Biochemist: The target is an HTH marR-type domain-containing protein from Bacillota: MNKERYALPLYIRLLRTSTQLEHLAKQDVVTYGLNITEFSVMELLYHQGRHTTQSVKEKILIASSSTTYVIDQLVKKGYVLREKNTQDKRVIELCLSTSGEQLMQEIFPKHAQTIRQKFDVLSIEEMKQLQTLLKKLN

The starting nanobody, numbered sequentially along its chain, is: QLQLVESGGGLVQAGGSLRLSCTASGSFTKMGWFRQGPGKEREFVAVINLDDGRTYYVDSVKGRFTISRDNAKNTLYLQMNSLKSEDTAVYYCAAESYTDYDFDQYWGKGTRVTVSS

Structural biologist: All structures and binding effects here are computed predictions, not measurements.

Biochemist: If the first trial swaps in Tyr56Leu, does the binder hold on any differently?

Structural biologist: Yes, its predicted hold weakens. Tyr56, just past CDR2, hydrogen-bonds to the backbone of target Leu96 and rests against Leu96, Ser97, Thr98 and Glu101. Leucine lacks both ring and hydroxyl, and the variant has no reliable pose. The starting design remains our template, the best so far.

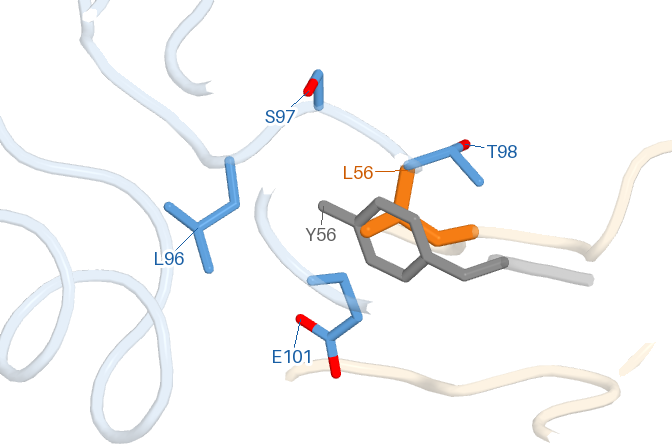
Tyr56Leu is shown with the old side chain gray, the new one orange, and target Leu96, Ser97, Thr98 and Glu101 blue. Dashes in these pictures mark polar contacts in a single prediction; only those that persist from model to model count as bonds in the text.

Biochemist: I only have budget for improvements. Does Lys30Thr + Asp52Trp qualify?

Structural biologist: It doesn't; predicted binding drops sharply. Lys30 in CDR1 hydrogen-bonds to the target's Tyr46 backbone and forms a salt bridge with its Glu101, while Asp52 in CDR2 pairs with target Arg50. Both charges disappear and no convincing complex emerges, but neither mutation can be blamed alone.

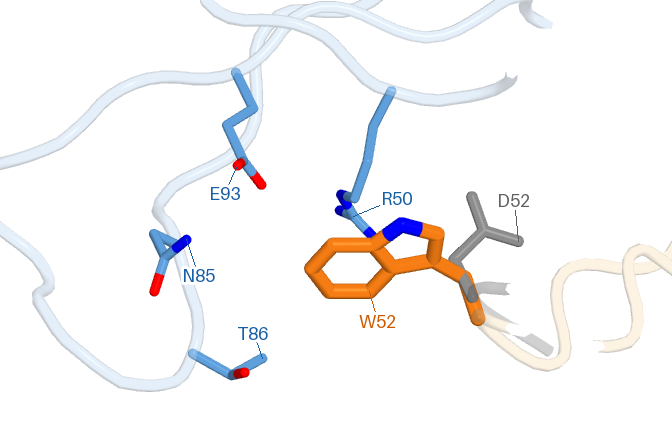
Asp52Trp is laid onto the template's pose near target Arg50, Asn85, Thr86 and Glu93.

Biochemist: Is Tyr56Asn an improvement or a regression?

Structural biologist: A large predicted regression, with no dependable pose. Asparagine can hydrogen-bond, but is probably too short to reach the target's Leu96 backbone or cover the surface that tyrosine does.

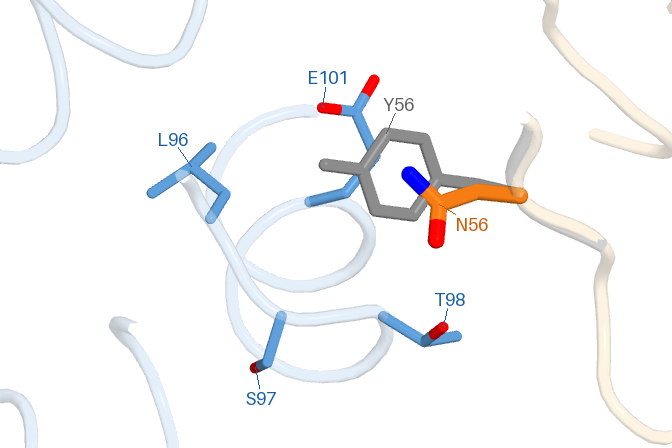
Tyr56Asn is overlaid on the template's pose beside target Leu96, Ser97, Thr98 and Glu101.

Biochemist: Where does Tyr56Gly + Asp102Ser land relative to the template?

Structural biologist: Far below it, as modelled. Glycine removes the side chain at 56. Serine removes the charge of Asp102 in CDR3, which forms a salt bridge with target Lys135 and a hydrogen bond with target Gln131. The variant cannot be placed reliably, and the two effects cannot be separated.

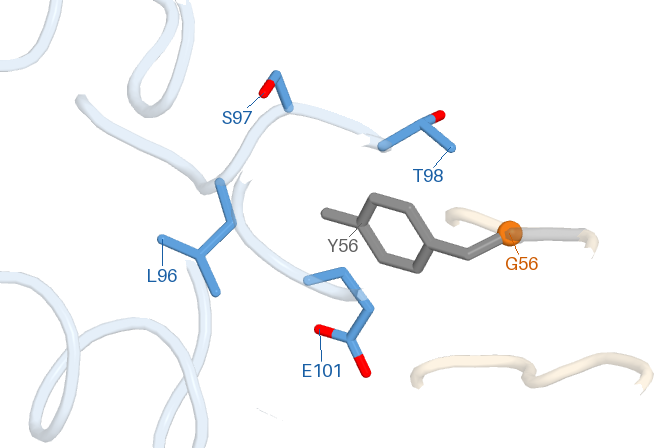
Tyr56Gly is superimposed on the template's pose with target Leu96, Ser97, Thr98 and Glu101.

Biochemist: What is the net effect of Tyr98Lys?

Structural biologist: A large loss in predicted binding. Tyr98 in CDR3 lies against target His47 and Gln48. With lysine the pose becomes uncertain, perhaps because a flexible, charged chain replaces a flat ring poorly.

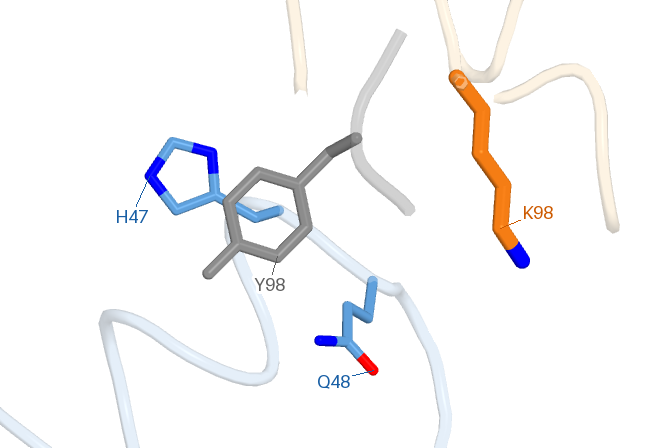
Tyr98Lys is laid onto the template's pose beside target His47 and Gln48.

Biochemist: What is your best estimate for Thr29Asn + Thr99Glu: does it strengthen, weaken or preserve binding?

Structural biologist: It strengthens it, by this estimate. Binder residue 29 in CDR1 only grazes target His47 before and after, and residue 99 in CDR3 has no lasting contact either way. The contacts don't explain the gain or say which mutation matters. Both enter the template.

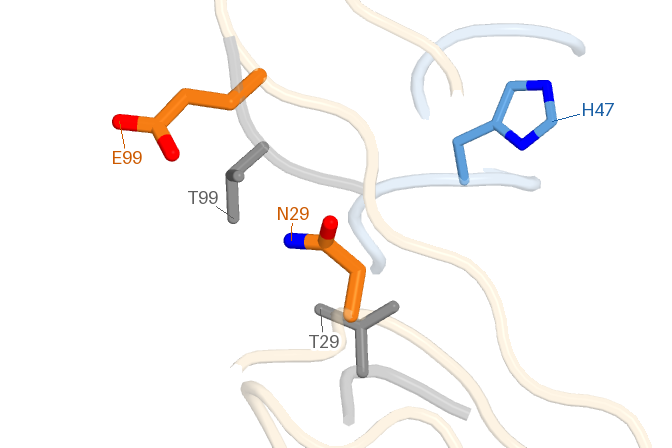
Thr29Asn + Thr99Glu is shown with target His47.

Biochemist: Does Asp52Lys change how the binder holds on?

Structural biologist: Yes, it is predicted to hold far less well. In this template, Asp52 lies against target Arg50, pairs with its charge and hydrogen-bonds to its backbone. Lysine would put two positive charges together, which may be why no trustworthy pose appears.

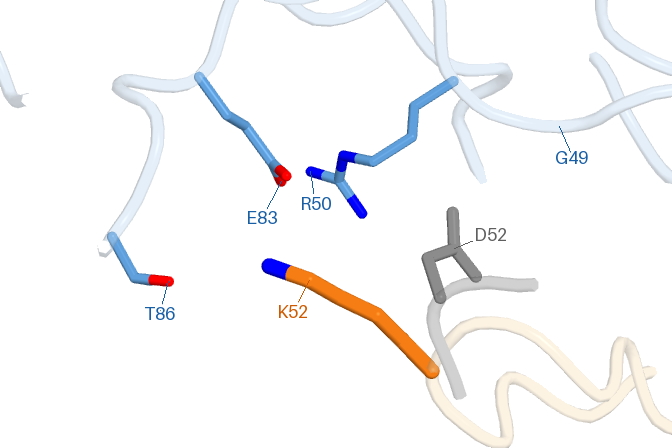
Asp52Lys is shown with target Gly49, Arg50, Glu83 and Thr86.

Biochemist: Does Asp51Asn earn a place in my budget?

Structural biologist: It does; predicted binding goes up. Asp51 in CDR2 only brushes target Gln48, whereas asparagine hydrogen-bonds to its backbone. An amide can donate a hydrogen bond where a carboxylate cannot, which plausibly explains the gain, although binder Asp102 loses its bond to target Gln131. Asn51 joins the template.

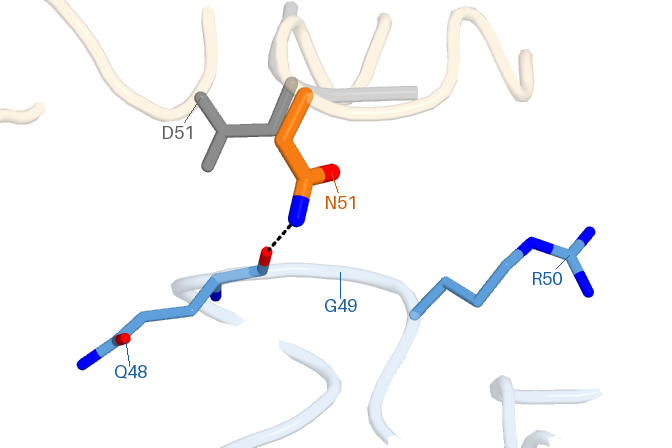
Asp51Asn is shown beside target Gln48, Gly49 and Arg50.

Biochemist: Is Asn49Met + Asp52Asn a step forward or back?

Structural biologist: A step back, as predicted. In CDR2, Met49 touches target Gly49 as Asn49 does. Asn52 still leans on target Arg50, but without the salt bridge or backbone hydrogen bond. Binder Val47 also loses contact with target Glu101, and binder Arg54 no longer sits near the like-charged Arg50. The missing salt bridge is a likely cause, though this pair doesn't isolate it.

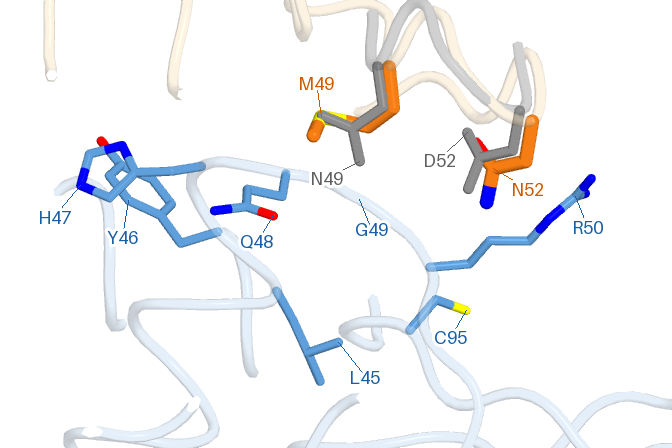
Asn49Met + Asp52Asn is shown with target Leu45 through Arg50 and Cys95.

Biochemist: Where does Tyr98His land against the template?

Structural biologist: About on par in predicted binding, so Tyr98 stays. Histidine keeps the packing against target His47 but gives up that against Gln48. Given the lysine result, a ring against His47 may be what counts.

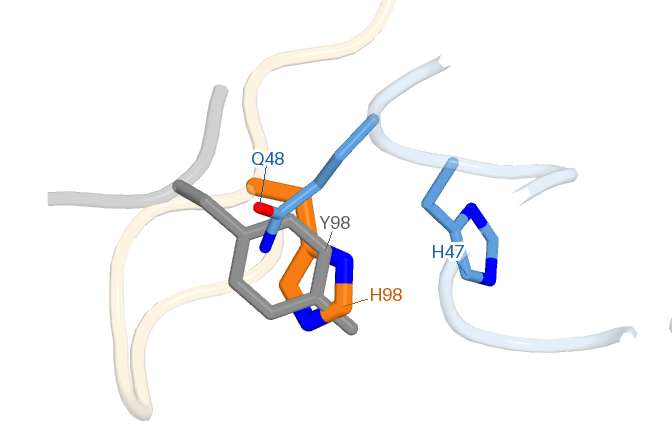
Tyr98His is shown beside target His47 and Gln48.

Biochemist: What does Glu96Ala do to binding overall?

Structural biologist: It brings a large predicted loss. Glu96, early in CDR3, hydrogen-bonds to target His47. Alanine's methyl group cannot, and the binder finds no settled pose, suggesting that this polar contact helps anchor the loop.

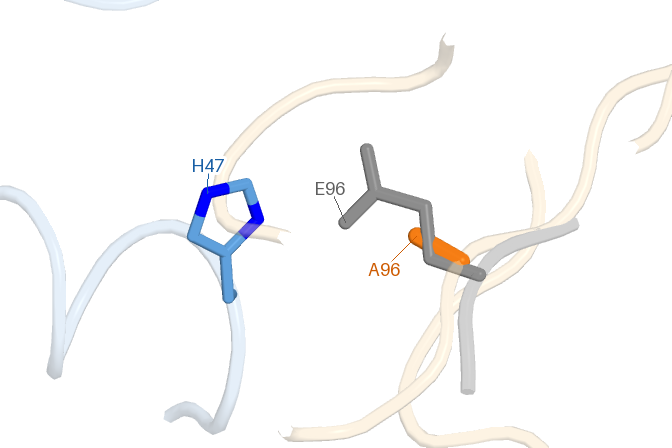
Glu96Ala is overlaid on the template's pose next to target His47.

Biochemist: Would you estimate that Tyr56Lys strengthens, weakens or preserves binding?

Structural biologist: It weakens it greatly, by this estimate, leaving no credible pose. Lysine might seem a partner for target Glu101, but charge apparently cannot replace tyrosine's broad packing and its bond to the target's Leu96 backbone.

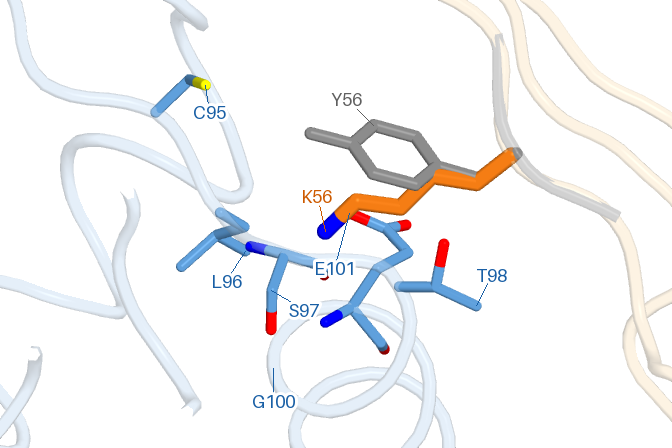
Tyr56Lys is laid onto the template's pose near target Cys95 through Thr98, Gly100 and Glu101.

Biochemist: With Asn29Gly + Lys30Trp, is the binder's grip any different?

Structural biologist: Yes, its predicted grip is much weaker, and its placement is uncertain. Asn29 hardly meets target His47, whereas Lys30 engages target Tyr46 and Glu101. Trading that amine for a bulky ring is the likelier cause, though glycine could also loosen CDR1.

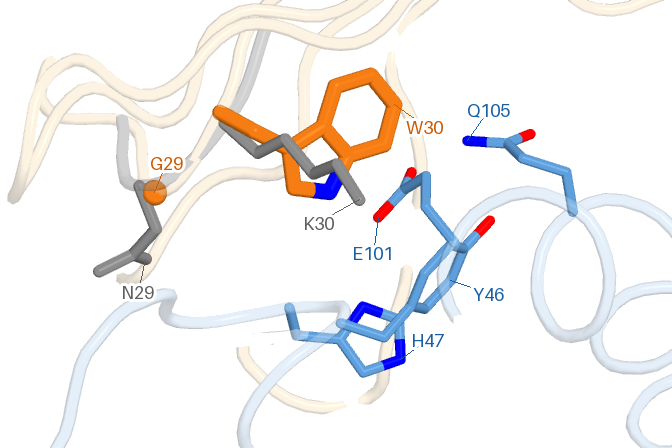
Asn29Gly + Lys30Trp is superimposed on the template's pose with target Tyr46, His47, Glu101 and Gln105.

Biochemist: If I pay only for gains, does Val47Ile + Arg54Tyr qualify?

Structural biologist: It doesn't; computed binding falls steeply. Binder residue 47, just before CDR2, moves its contact from target Glu101 to Gln105. Arg54 in CDR2 forms a salt bridge with target Glu83 and touches Cys95, but sits near the target's positive Arg50. Tyrosine instead packs against Arg50 and Cys95 and hydrogen-bonds to Glu83.

Elsewhere, binder Phe44 gains contact with target Gln102, but binder Asn49 leaves target Gly49 and binder Asp52 loses its salt bridge to Arg50. The lost charge pairs may outweigh any relief from repulsion, though each mutation's share is unknown.

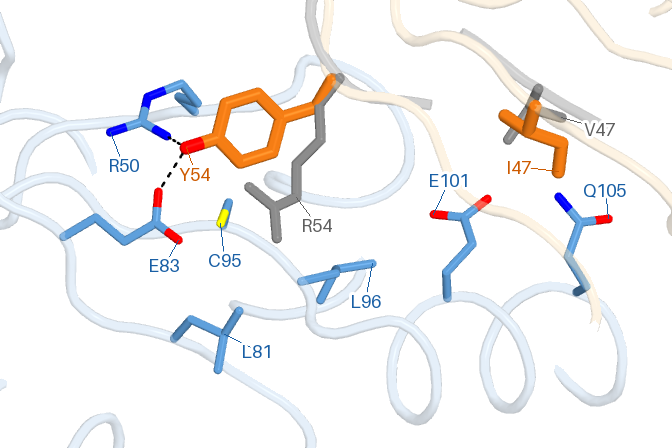
Val47Ile + Arg54Tyr is shown with target residues including Arg50, Glu83, Cys95, Glu101 and Gln105.

Biochemist: Is Lys30Met an improvement or a regression?

Structural biologist: A severe predicted regression, without a reliable pose. Methionine roughly matches lysine's shape but lacks the charged amine that engages the target's Tyr46 backbone and Glu101. This single mutation suggests that the amine itself matters.

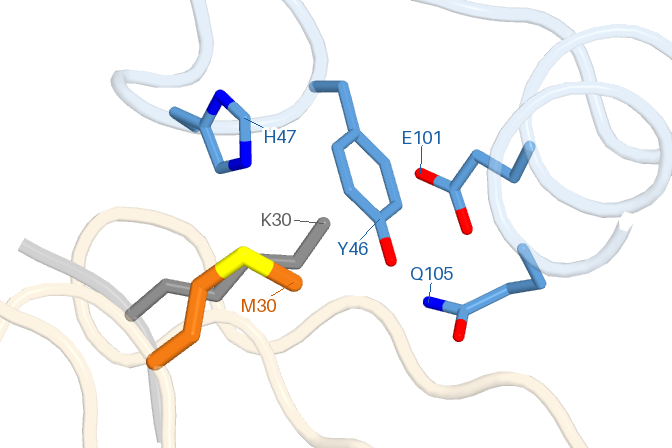
Lys30Met is shown near target Tyr46, His47, Glu101 and Gln105.

Biochemist: Where does Ser97Tyr fall relative to the template?

Structural biologist: Above it in predicted binding, so Tyr97 is carried forward. Neither side chain at this CDR3 position keeps a steady contact with the target, but neighbouring Tyr98 gains a backbone hydrogen bond with target Gln48. The benefit may be indirect, through the loop's shape.

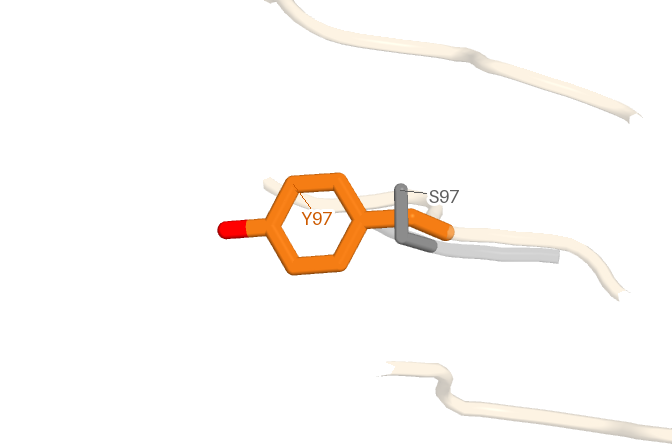
Ser97Tyr is shown with no target residue near enough to draw.

Biochemist: What is the net effect of Lys30Thr alone?

Structural biologist: A large loss in modelled binding, with no convincing pose. Short, neutral threonine cannot form the salt bridge to target Glu101 and probably cannot reach the target's Tyr46 backbone. It is costly even without Asp52Trp.

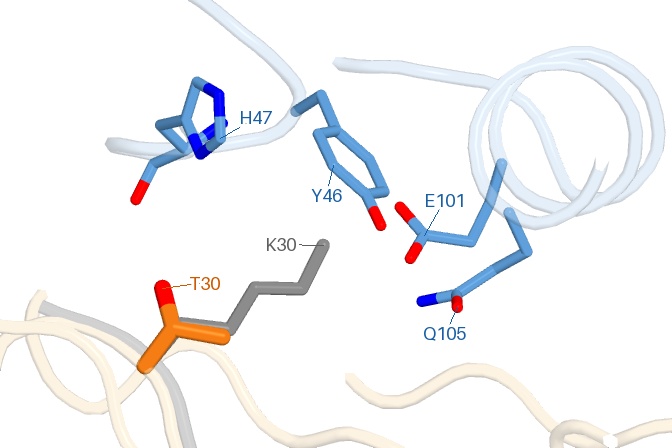
Lys30Thr is laid onto the template's pose near target Tyr46, His47, Glu101 and Gln105.

Biochemist: And your estimate for Val47Trp: stronger, weaker or unchanged?

Structural biologist: Much weaker, by this estimate. Valine rests against target Glu101; tryptophan does too, adding a hydrogen bond to it and contact with target Gln105. But the pose shifts. Binder Lys30 and Glu96 gain contacts with target Tyr46, and binder Phe44 with target Gln102. Meanwhile binder Asn49 leaves target Gly49, and binder Asn51 and Tyr56 lose their bonds to the target's backbone. The bulky ring seems to push the binder off better contacts.

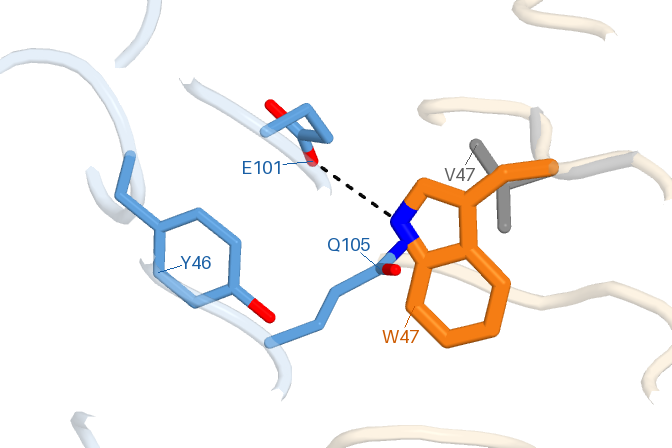
Val47Trp is shown with the old binder laid onto the new pose, beside target Tyr46, Glu101 and Gln105.

Biochemist: Which design is best overall?

Structural biologist: The one carrying Thr29Asn + Asp51Asn + Ser97Tyr + Thr99Glu. It is predicted to bind far better than the start, with a confidently modelled interface.

Its sequence is: QLQLVESGGGLVQAGGSLRLSCTASGSFNKMGWFRQGPGKEREFVAVINLNDGRTYYVDSVKGRFTISRDNAKNTLYLQMNSLKSEDTAVYYCAAEYYEDYDFDQYWGKGTRVTVSS

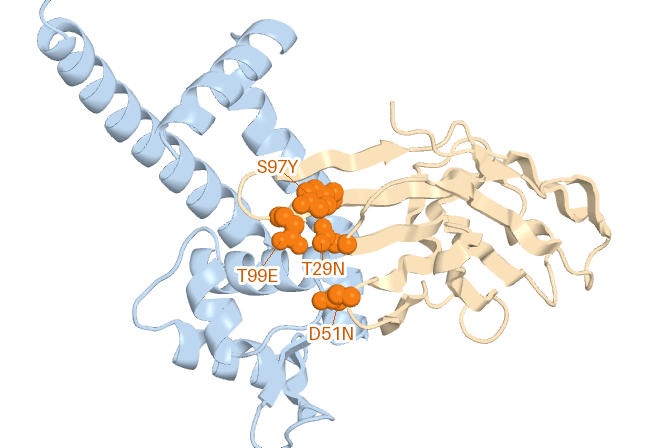
The whole final complex shows the target in pale blue and the binder in pale orange, with side chains that differ from the start as orange spheres.

Biochemist: So what does this target want from a binder?

Structural biologist: The predictions favor matched charges and hydrogen bonds to its backbone. That means lysine at binder position 30 for target Tyr46 and Glu101, aspartate at 52 for target Arg50, an amide at 51 for target Gln48, and tyrosine at 56 for the patch around target Leu96. Target His47 is best met by glutamate at 96 and a ring at 98, either tyrosine or histidine. Binder Arg54 and Asp102 add salt bridges to target Glu83 and Lys135, though no trial isolates either.

The predicted gains come from positions that start with little or no contact, next to these anchors, so the predictions also favor keeping Tyr97 and the Asn29 and Glu99 pair. They favor compact valine at 47 and argue against adding bulk there, removing or reversing the anchoring charges, or giving up the rings at 56 and 98.